# A minibinder against a DUF6471 protein

The target was a DUF6471 domain-containing protein from Arcobacteraceae: MSIKLEEYAKNKIRSEMKMRKITTKEMCDLLDEKLGIKLKPQSFNNKISRSDFRATFFFECMYAIGVKSIQIEIDEIEFNEKTEGGNSNVKI

The starting design was an 88-residue minibinder: MSLYEYYAKKYGGNIKKVNVNFGEGESEESWIEQLIQLALFFQELMRRVSKSSYSEEEKEELKEFLEEQKIDSVRFFLRLLEKFLASQ

Predicted structure:
Amino acid sequence: MSIKLEEYAKNKIRSEMKMRKITTKEMCDLLDEKLGIKLKPQSFNNKISRSDFRATFFFECMYAIGVKSIQIEIDEIEFNEKTEGGNSNVKI
Amino acid sequence: MSLYEYYAKKYGGNIKKVNVNFGEGESEESWIEQLIQLALFFQELMRRVSKSSYSEEEKEELKEFLEEQKIDSVRFFLRLLEKFLASQ
């Protein structure tokens, strides 16, 4: 099941890391140091590329790299619409 | 009137955005308001799922997912609040 929340979170994580010039290894070190989260750099990259994470992982990453605040607008997190009859053209 | 009820009335159930603060320097009241706004934000997402064109089974799955995200997110910010209070 896919919703735009995961896509928003992935893009925000990547952009904030790029802006702060934080490598994947540095992110993983910060997650461990600040939150006790053990994650290898390859596992982090897999989570991001597959959008395989919960909302708390997004918040954990933002906190770890020193983001002070973010604003989330609900219209940027709109759900995929499906046609009647069970077809899902959005996933195609 | 509980704090939850106060802020739910203040925002009218029409939350269109939430400001999430990770930083220090905020009051305990500001943190509590943030937690309530976050919970209300997830509740508005669930309300939009209920009005969507998804099947009833998909709506239930999405609302269960969003409820889990709401709970997990609130717990995360409660941990941050505990750290803030411990640093006072």

The binder's first strand paired with the target's backbone along Ile70, Ile72 and Ile74, and the adjoining Phe22 lay among Phe59, Met62, Tyr63 and Val67 of the target. The binder's second helix covered Ile74, Ile77 and Phe79, while its third crossed Phe59 and Tyr63.

Every structure and binding outcome described here was computed, not measured. Each design was made from the current lead, the best so far, and compared with it. Mutations always refer to the binder.

## 1. F22Y and R48Y

Binder Phe22 lay against the target's Phe59, Met62, Tyr63, Val67, Lys68 and Ile70; Arg48 touched Ile74 and paired with Asp75. Predicted affinity was lower with the tyrosines. Tyr22 hydrogen-bonded to the Phe59 backbone but stopped packing against Val67 and Lys68, while Tyr48 gained Phe79 and lost the salt bridge. Either exchange could have been responsible.

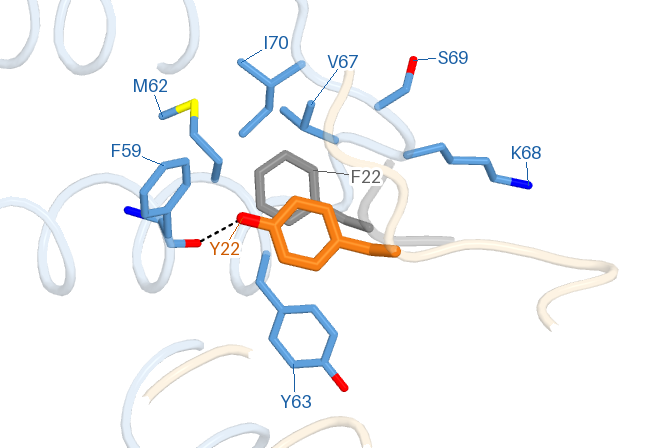
F22Y (old side chain gray, new orange) near the target's Phe59, Met62, Tyr63 and Ile70 (blue). Here and below, any dashes link polar atoms that lie close in one sampled model; the text goes by what most predictions agree on, which may be fewer bonds.

## 2. E44H

Glu44, in the binder's second helix, rested on target Ile74. The mutation was computed to be unfavorable. His44 made no lasting contact, and binder Arg48 lost its salt bridge to Asp75. The glutamate may have held that arginine in position from one helical turn away.

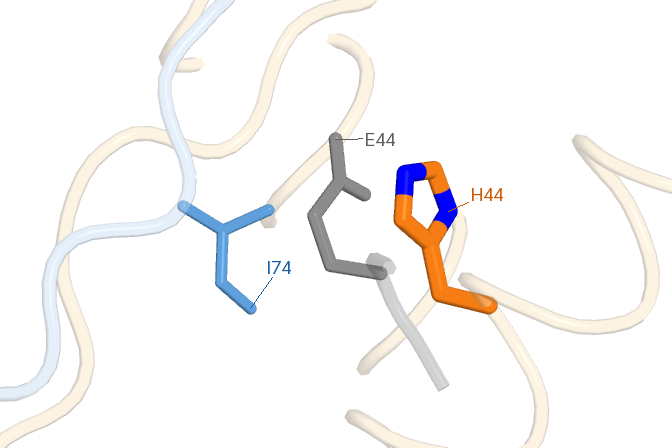
E44H beside target Ile74.

## 3. K16Y

The binder's loop residue Lys16 touched target Ile74 and shared a backbone hydrogen bond with it. The modelled interaction got weaker with tyrosine. Only the backbone bond remained, suggesting that a rigid ring could not lie along Ile74 as the flexible lysine had.

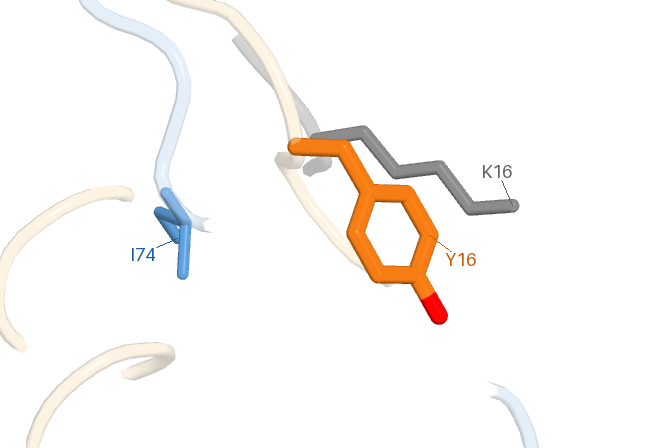
K16Y beside target Ile74.

## 4. K17R

Lys17, on the binder's strand, lay across the target's Gln71 and Glu73. This design came out ahead in the prediction and became the current lead. Arg17 kept those contacts and added a salt bridge to Glu73, probably because its longer, forked side chain reached the carboxylate more readily.

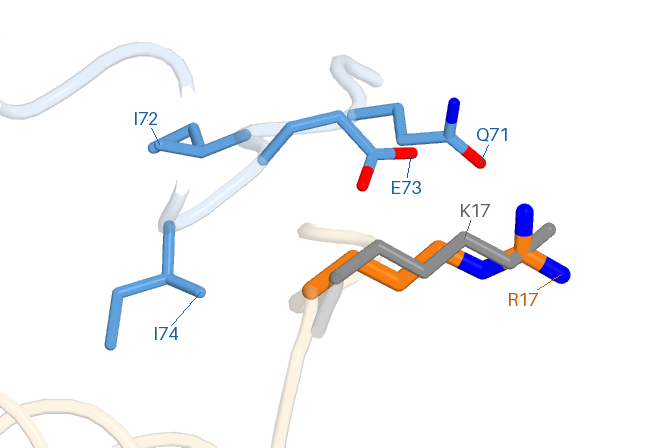
K17R with target Gln71 and Glu73.

## 5. I15M

Ile15, in a binder loop, only grazed target Ile74. Methionine was expected to reduce affinity. It too made only glancing contact, leaving the difference unexplained.

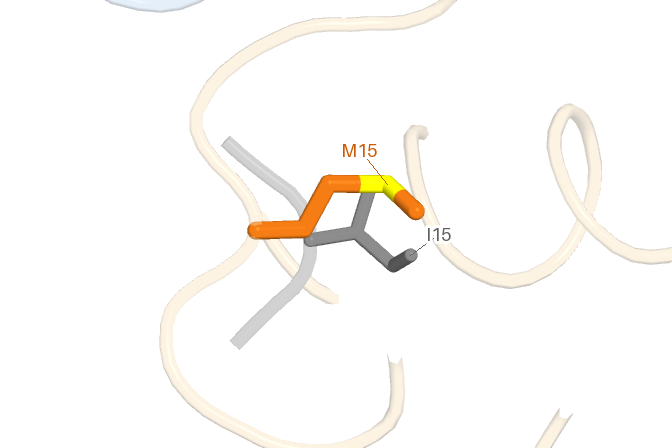
I15M, with no target residue close enough to be drawn.

## 6. L80K

Leu80, in the binder's third helix, packed against target Tyr63. The design fell behind in the prediction. Lys80 scarcely reached the ring, and binder Phe76 also lost contact with it. A charged side chain was probably a poor cover for this aromatic surface.

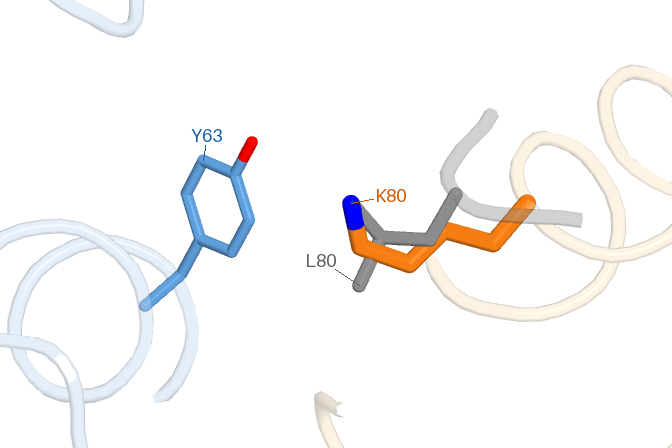
L80K beside target Tyr63.

## 7. R17T

Binder Arg17 touched the target's Gln71 and formed a salt bridge with Glu73. Threonine gave lower predicted affinity. It still touched both residues but, being short and neutral, could not form the ion pair, which likely explained the decline.

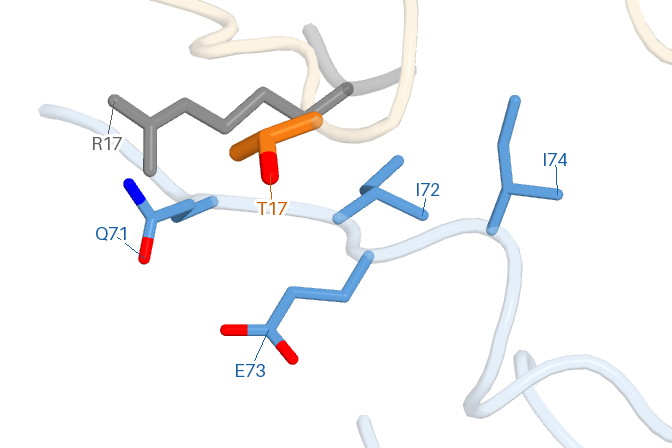
R17T with target Gln71 and Glu73.

## 8. L45S

Leu45, in the binder's second helix, nestled among the target's Ile74, Ile77 and Phe79. Serine was computed to be strongly unfavorable. No reliable bound arrangement emerged, plausibly because a small polar residue left this hydrophobic cluster unfilled.

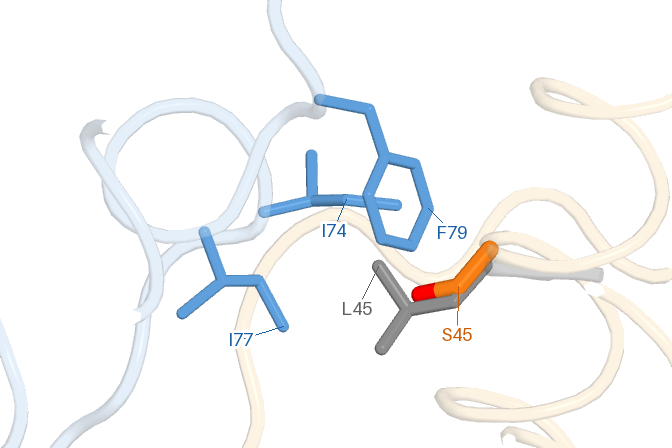
L45S with target Ile74, Ile77 and Phe79.

## 9. E58Y and L62Y

In the binder's third helix, Glu58 now had no stable target contact, and Leu62 only brushed Met1. The modelled interaction got stronger, making this design the current lead. Tyr62 hydrogen-bonded to target Glu6, which binder Phe65 now also touched, and Tyr58 grazed Ile3 and Lys4. Better reach toward the target's N-terminus may have helped, but neither mutation was tested alone.

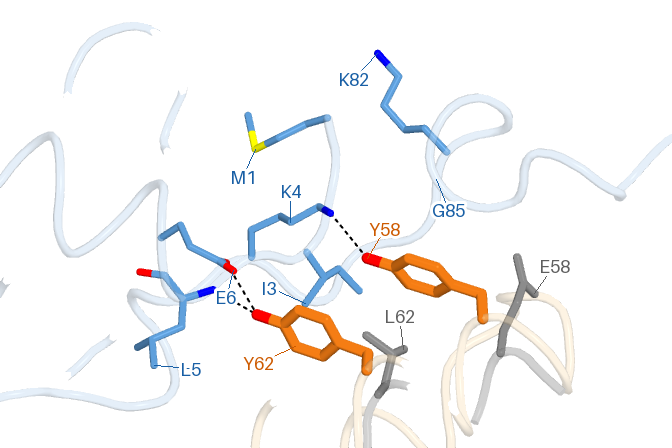
E58Y and L62Y near target Met1, Ile3, Lys4 and Glu6.

## 10. V18L and N21D

On the binder's strand, Val18 packed against target Ile72 and bonded to its backbone, while Asn21 skimmed Lys68 and Ser69. Together the mutations were expected to reduce affinity. The new residues kept these contacts, but binder Phe22 lost Phe59 and Val67, and Phe41 lost Ile77. Subtly displaced packing may have outweighed new hydrogen bonds from binder Ser53.

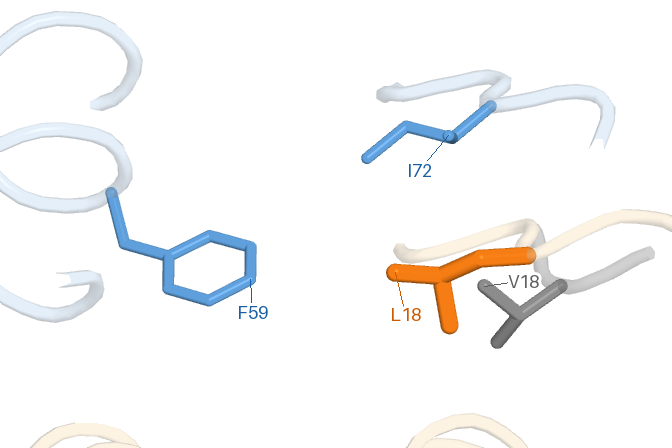
V18L with target Phe59 and Ile72.

## 11. L45V

Binder Leu45 now touched the target's Leu5, Ile74, Ile77 and Phe79. Predicted affinity was lower with valine, which kept only Ile74 and Phe79. Alongside the larger loss with serine, this suggested that the site needed both hydrophobicity and length.

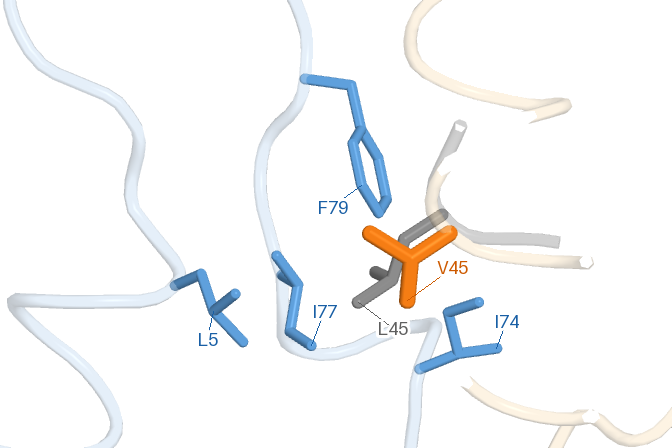
L45V with target Leu5, Ile74, Ile77 and Phe79.

## 12. Y58H

Binder Tyr58 lightly touched the target's Ile3 and Lys4. Histidine came out behind in the prediction. It grazed Glu81 and Val90 instead, and binder Lys16, Arg17 and Phe41 each lost an interaction. The faint local contacts offered no clear cause.

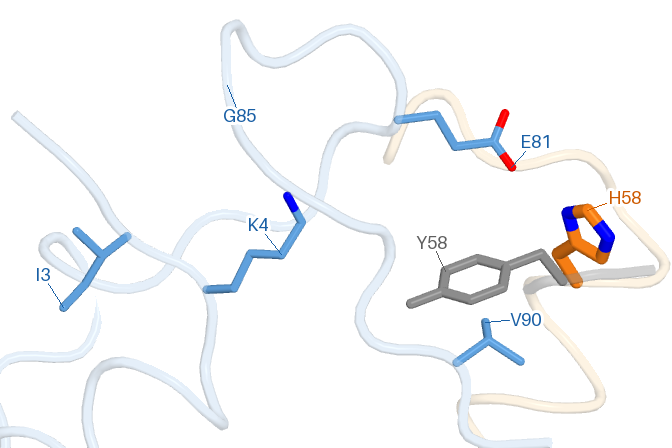
Y58H near target Ile3, Lys4, Glu81 and Val90.

## 13. I15M and F76W

Binder Ile15 brushed target Ile74, and Phe76, in the third helix, lay on Phe59, Glu60 and Tyr63. The pair was expected to enhance affinity and was carried forward in the current lead. Met15 now packed against Ile74, and Trp76 extended its coverage to Thr56. Since I15M alone had been unfavorable in an earlier lead, the broader ring was the likelier contributor, though it was never tested separately.

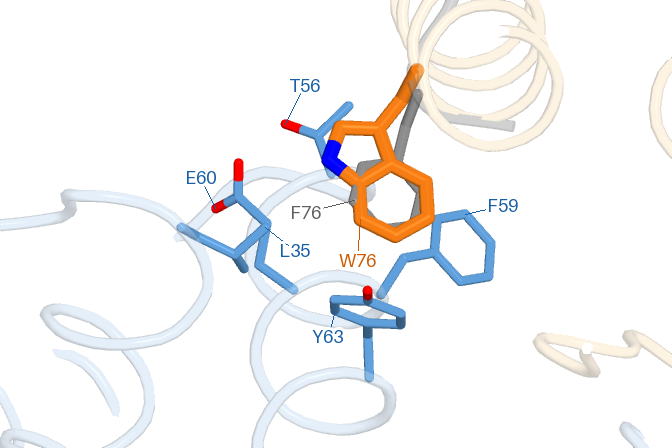
F76W with target Thr56, Phe59, Glu60 and Tyr63.

## 14. K16S and F22M

Binder Lys16 bonded to the target's Ile74 backbone and now paired with Asp75; Phe22 occupied its site around Phe59 and Tyr63. The modelled interaction weakened. Met22 preserved the phenylalanine's contacts, but Ser16 lost the salt bridge, and binder Met15, Val18 and Val20 lost packing along the target's strand. Either mutation might have loosened this edge.

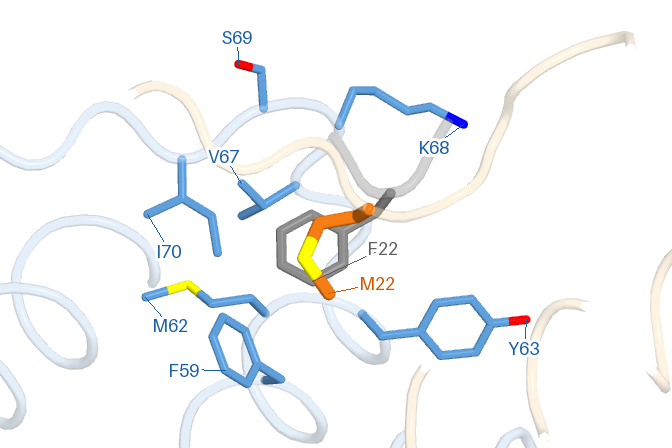
F22M among target Phe59, Met62, Tyr63, Val67 and Ile70.

## 15. F22L and S53R

Binder Phe22 sat in the same hydrophobic site, and the loop residue Ser53 hydrogen-bonded to the target's Glu81 backbone. Predicted affinity was far lower, and the binder could not be placed with confidence. Leucine may have underfilled the site, or arginine may have crowded the loop.

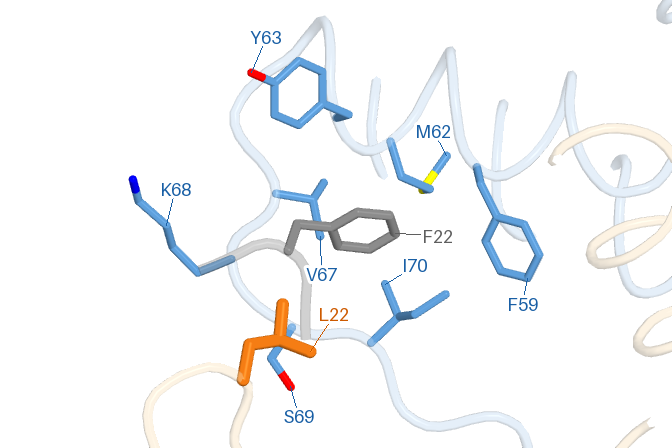
F22L, laid onto the earlier design's pose, near target Phe59, Met62, Tyr63 and Ile70.

## 16. F41R and E44R

In the binder's second helix, Phe41 covered the target's Ile72 and Ile74, and Glu44 touched Ile74. The design fell far behind in the prediction, with no dependable model of the complex. Positive charges against these isoleucines, and close to binder Arg48, were probably hard to accommodate.

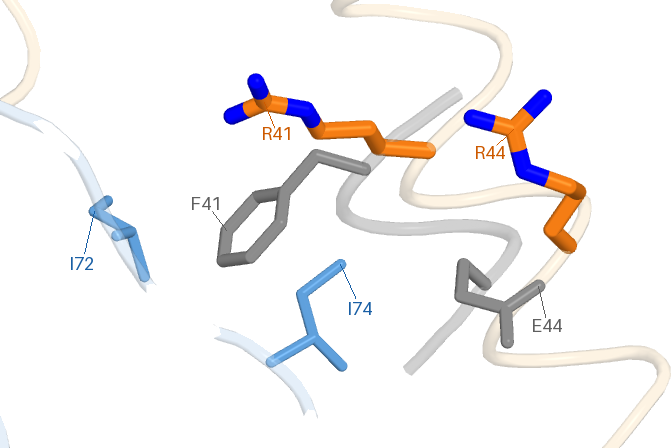
F41R and E44R, laid onto the earlier design's pose, with target Ile72 and Ile74.

## 17. R17Y and F41R

Binder Arg17 touched the target's Gln71 and paired with Glu73, while Phe41 covered Ile72 and Ile74. The combination was computed to be highly unfavorable, and its placement was again uncertain. F41R, shared with the previous design, was a natural suspect, but tyrosine also removed the charge facing Glu73.

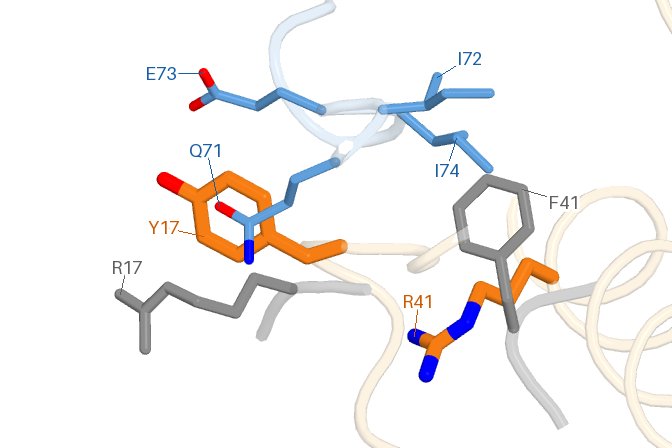
R17Y and F41R with target Gln71, Ile72, Glu73 and Ile74.

## 18. R17W and F77W

Binder Arg17 held the same contacts with Gln71 and Glu73, and Phe77, in the third helix, packed against target Phe59. The modelled interaction got much weaker. Trp17 retained the packing without the salt bridge, and Trp77 hardly met Phe59. Lost charge pairing and a poorly fitting ring may both have contributed.

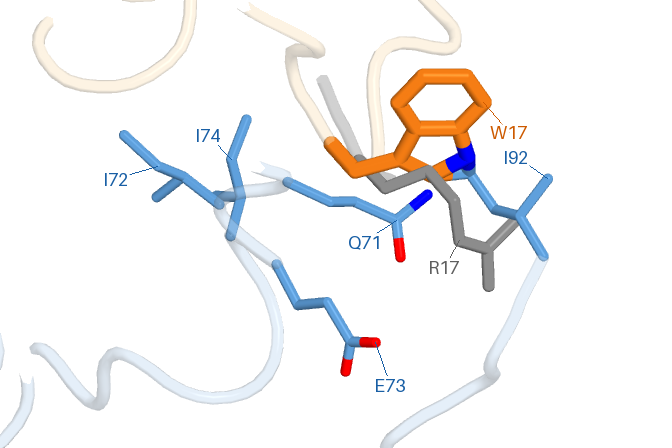
R17W with target Gln71 and Glu73.

## The resulting binder

Design 13 was the best overall, carrying I15M, K17R, E58Y, L62Y and F76W: MSLYEYYAKKYGGNMKRVNVNFGEGESEESWIEQLIQLALFFQELMRRVSKSSYSEEYKEEYKEFLEEQKIDSVRWFLRLLEKFLASQ

It came out far ahead of the start in the prediction, with a confidently modelled interface. In this model, binder Tyr58 lay against the target's Asn87 and Val90, and Tyr62 no longer bonded to Glu6, so contacts with the target's ends appeared less settled than the central ones.

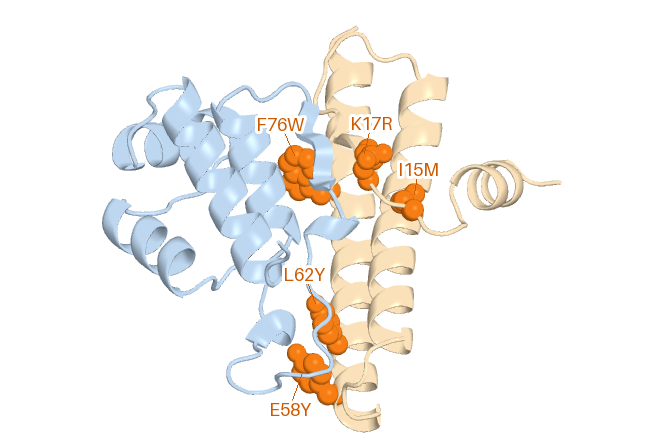
The final complex, with the target pale blue, the binder pale orange and side chains that differ from the start as orange spheres.

## What the predictions favored

The predictions favored a binder strand paired with the target's Ile70 to Ile74, flanked by hydrophobic side chains. Binder Leu45 suited the patch around Phe79 better than smaller residues, and Leu80 suited Tyr63 better than lysine. The leading design also kept phenylalanine at binder positions 22, 41 and 77 and placed tryptophan at 76, across the target's Thr56, Phe59, Glu60 and Tyr63. Tyrosines at 58 and 62 were favored as a pair.

Around this core, the models preferred complementary charges: binder Arg17 facing target Glu73, and Lys16 and Arg48 facing Asp75, with Glu44 retained nearby. They argued against shortening Leu45, putting charges on the hydrophobic patches, or trading the charged rim residues for neutral ones. Evidence for positions changed only in pairs, including 22, 41, 48, 76 and 77, remained indirect.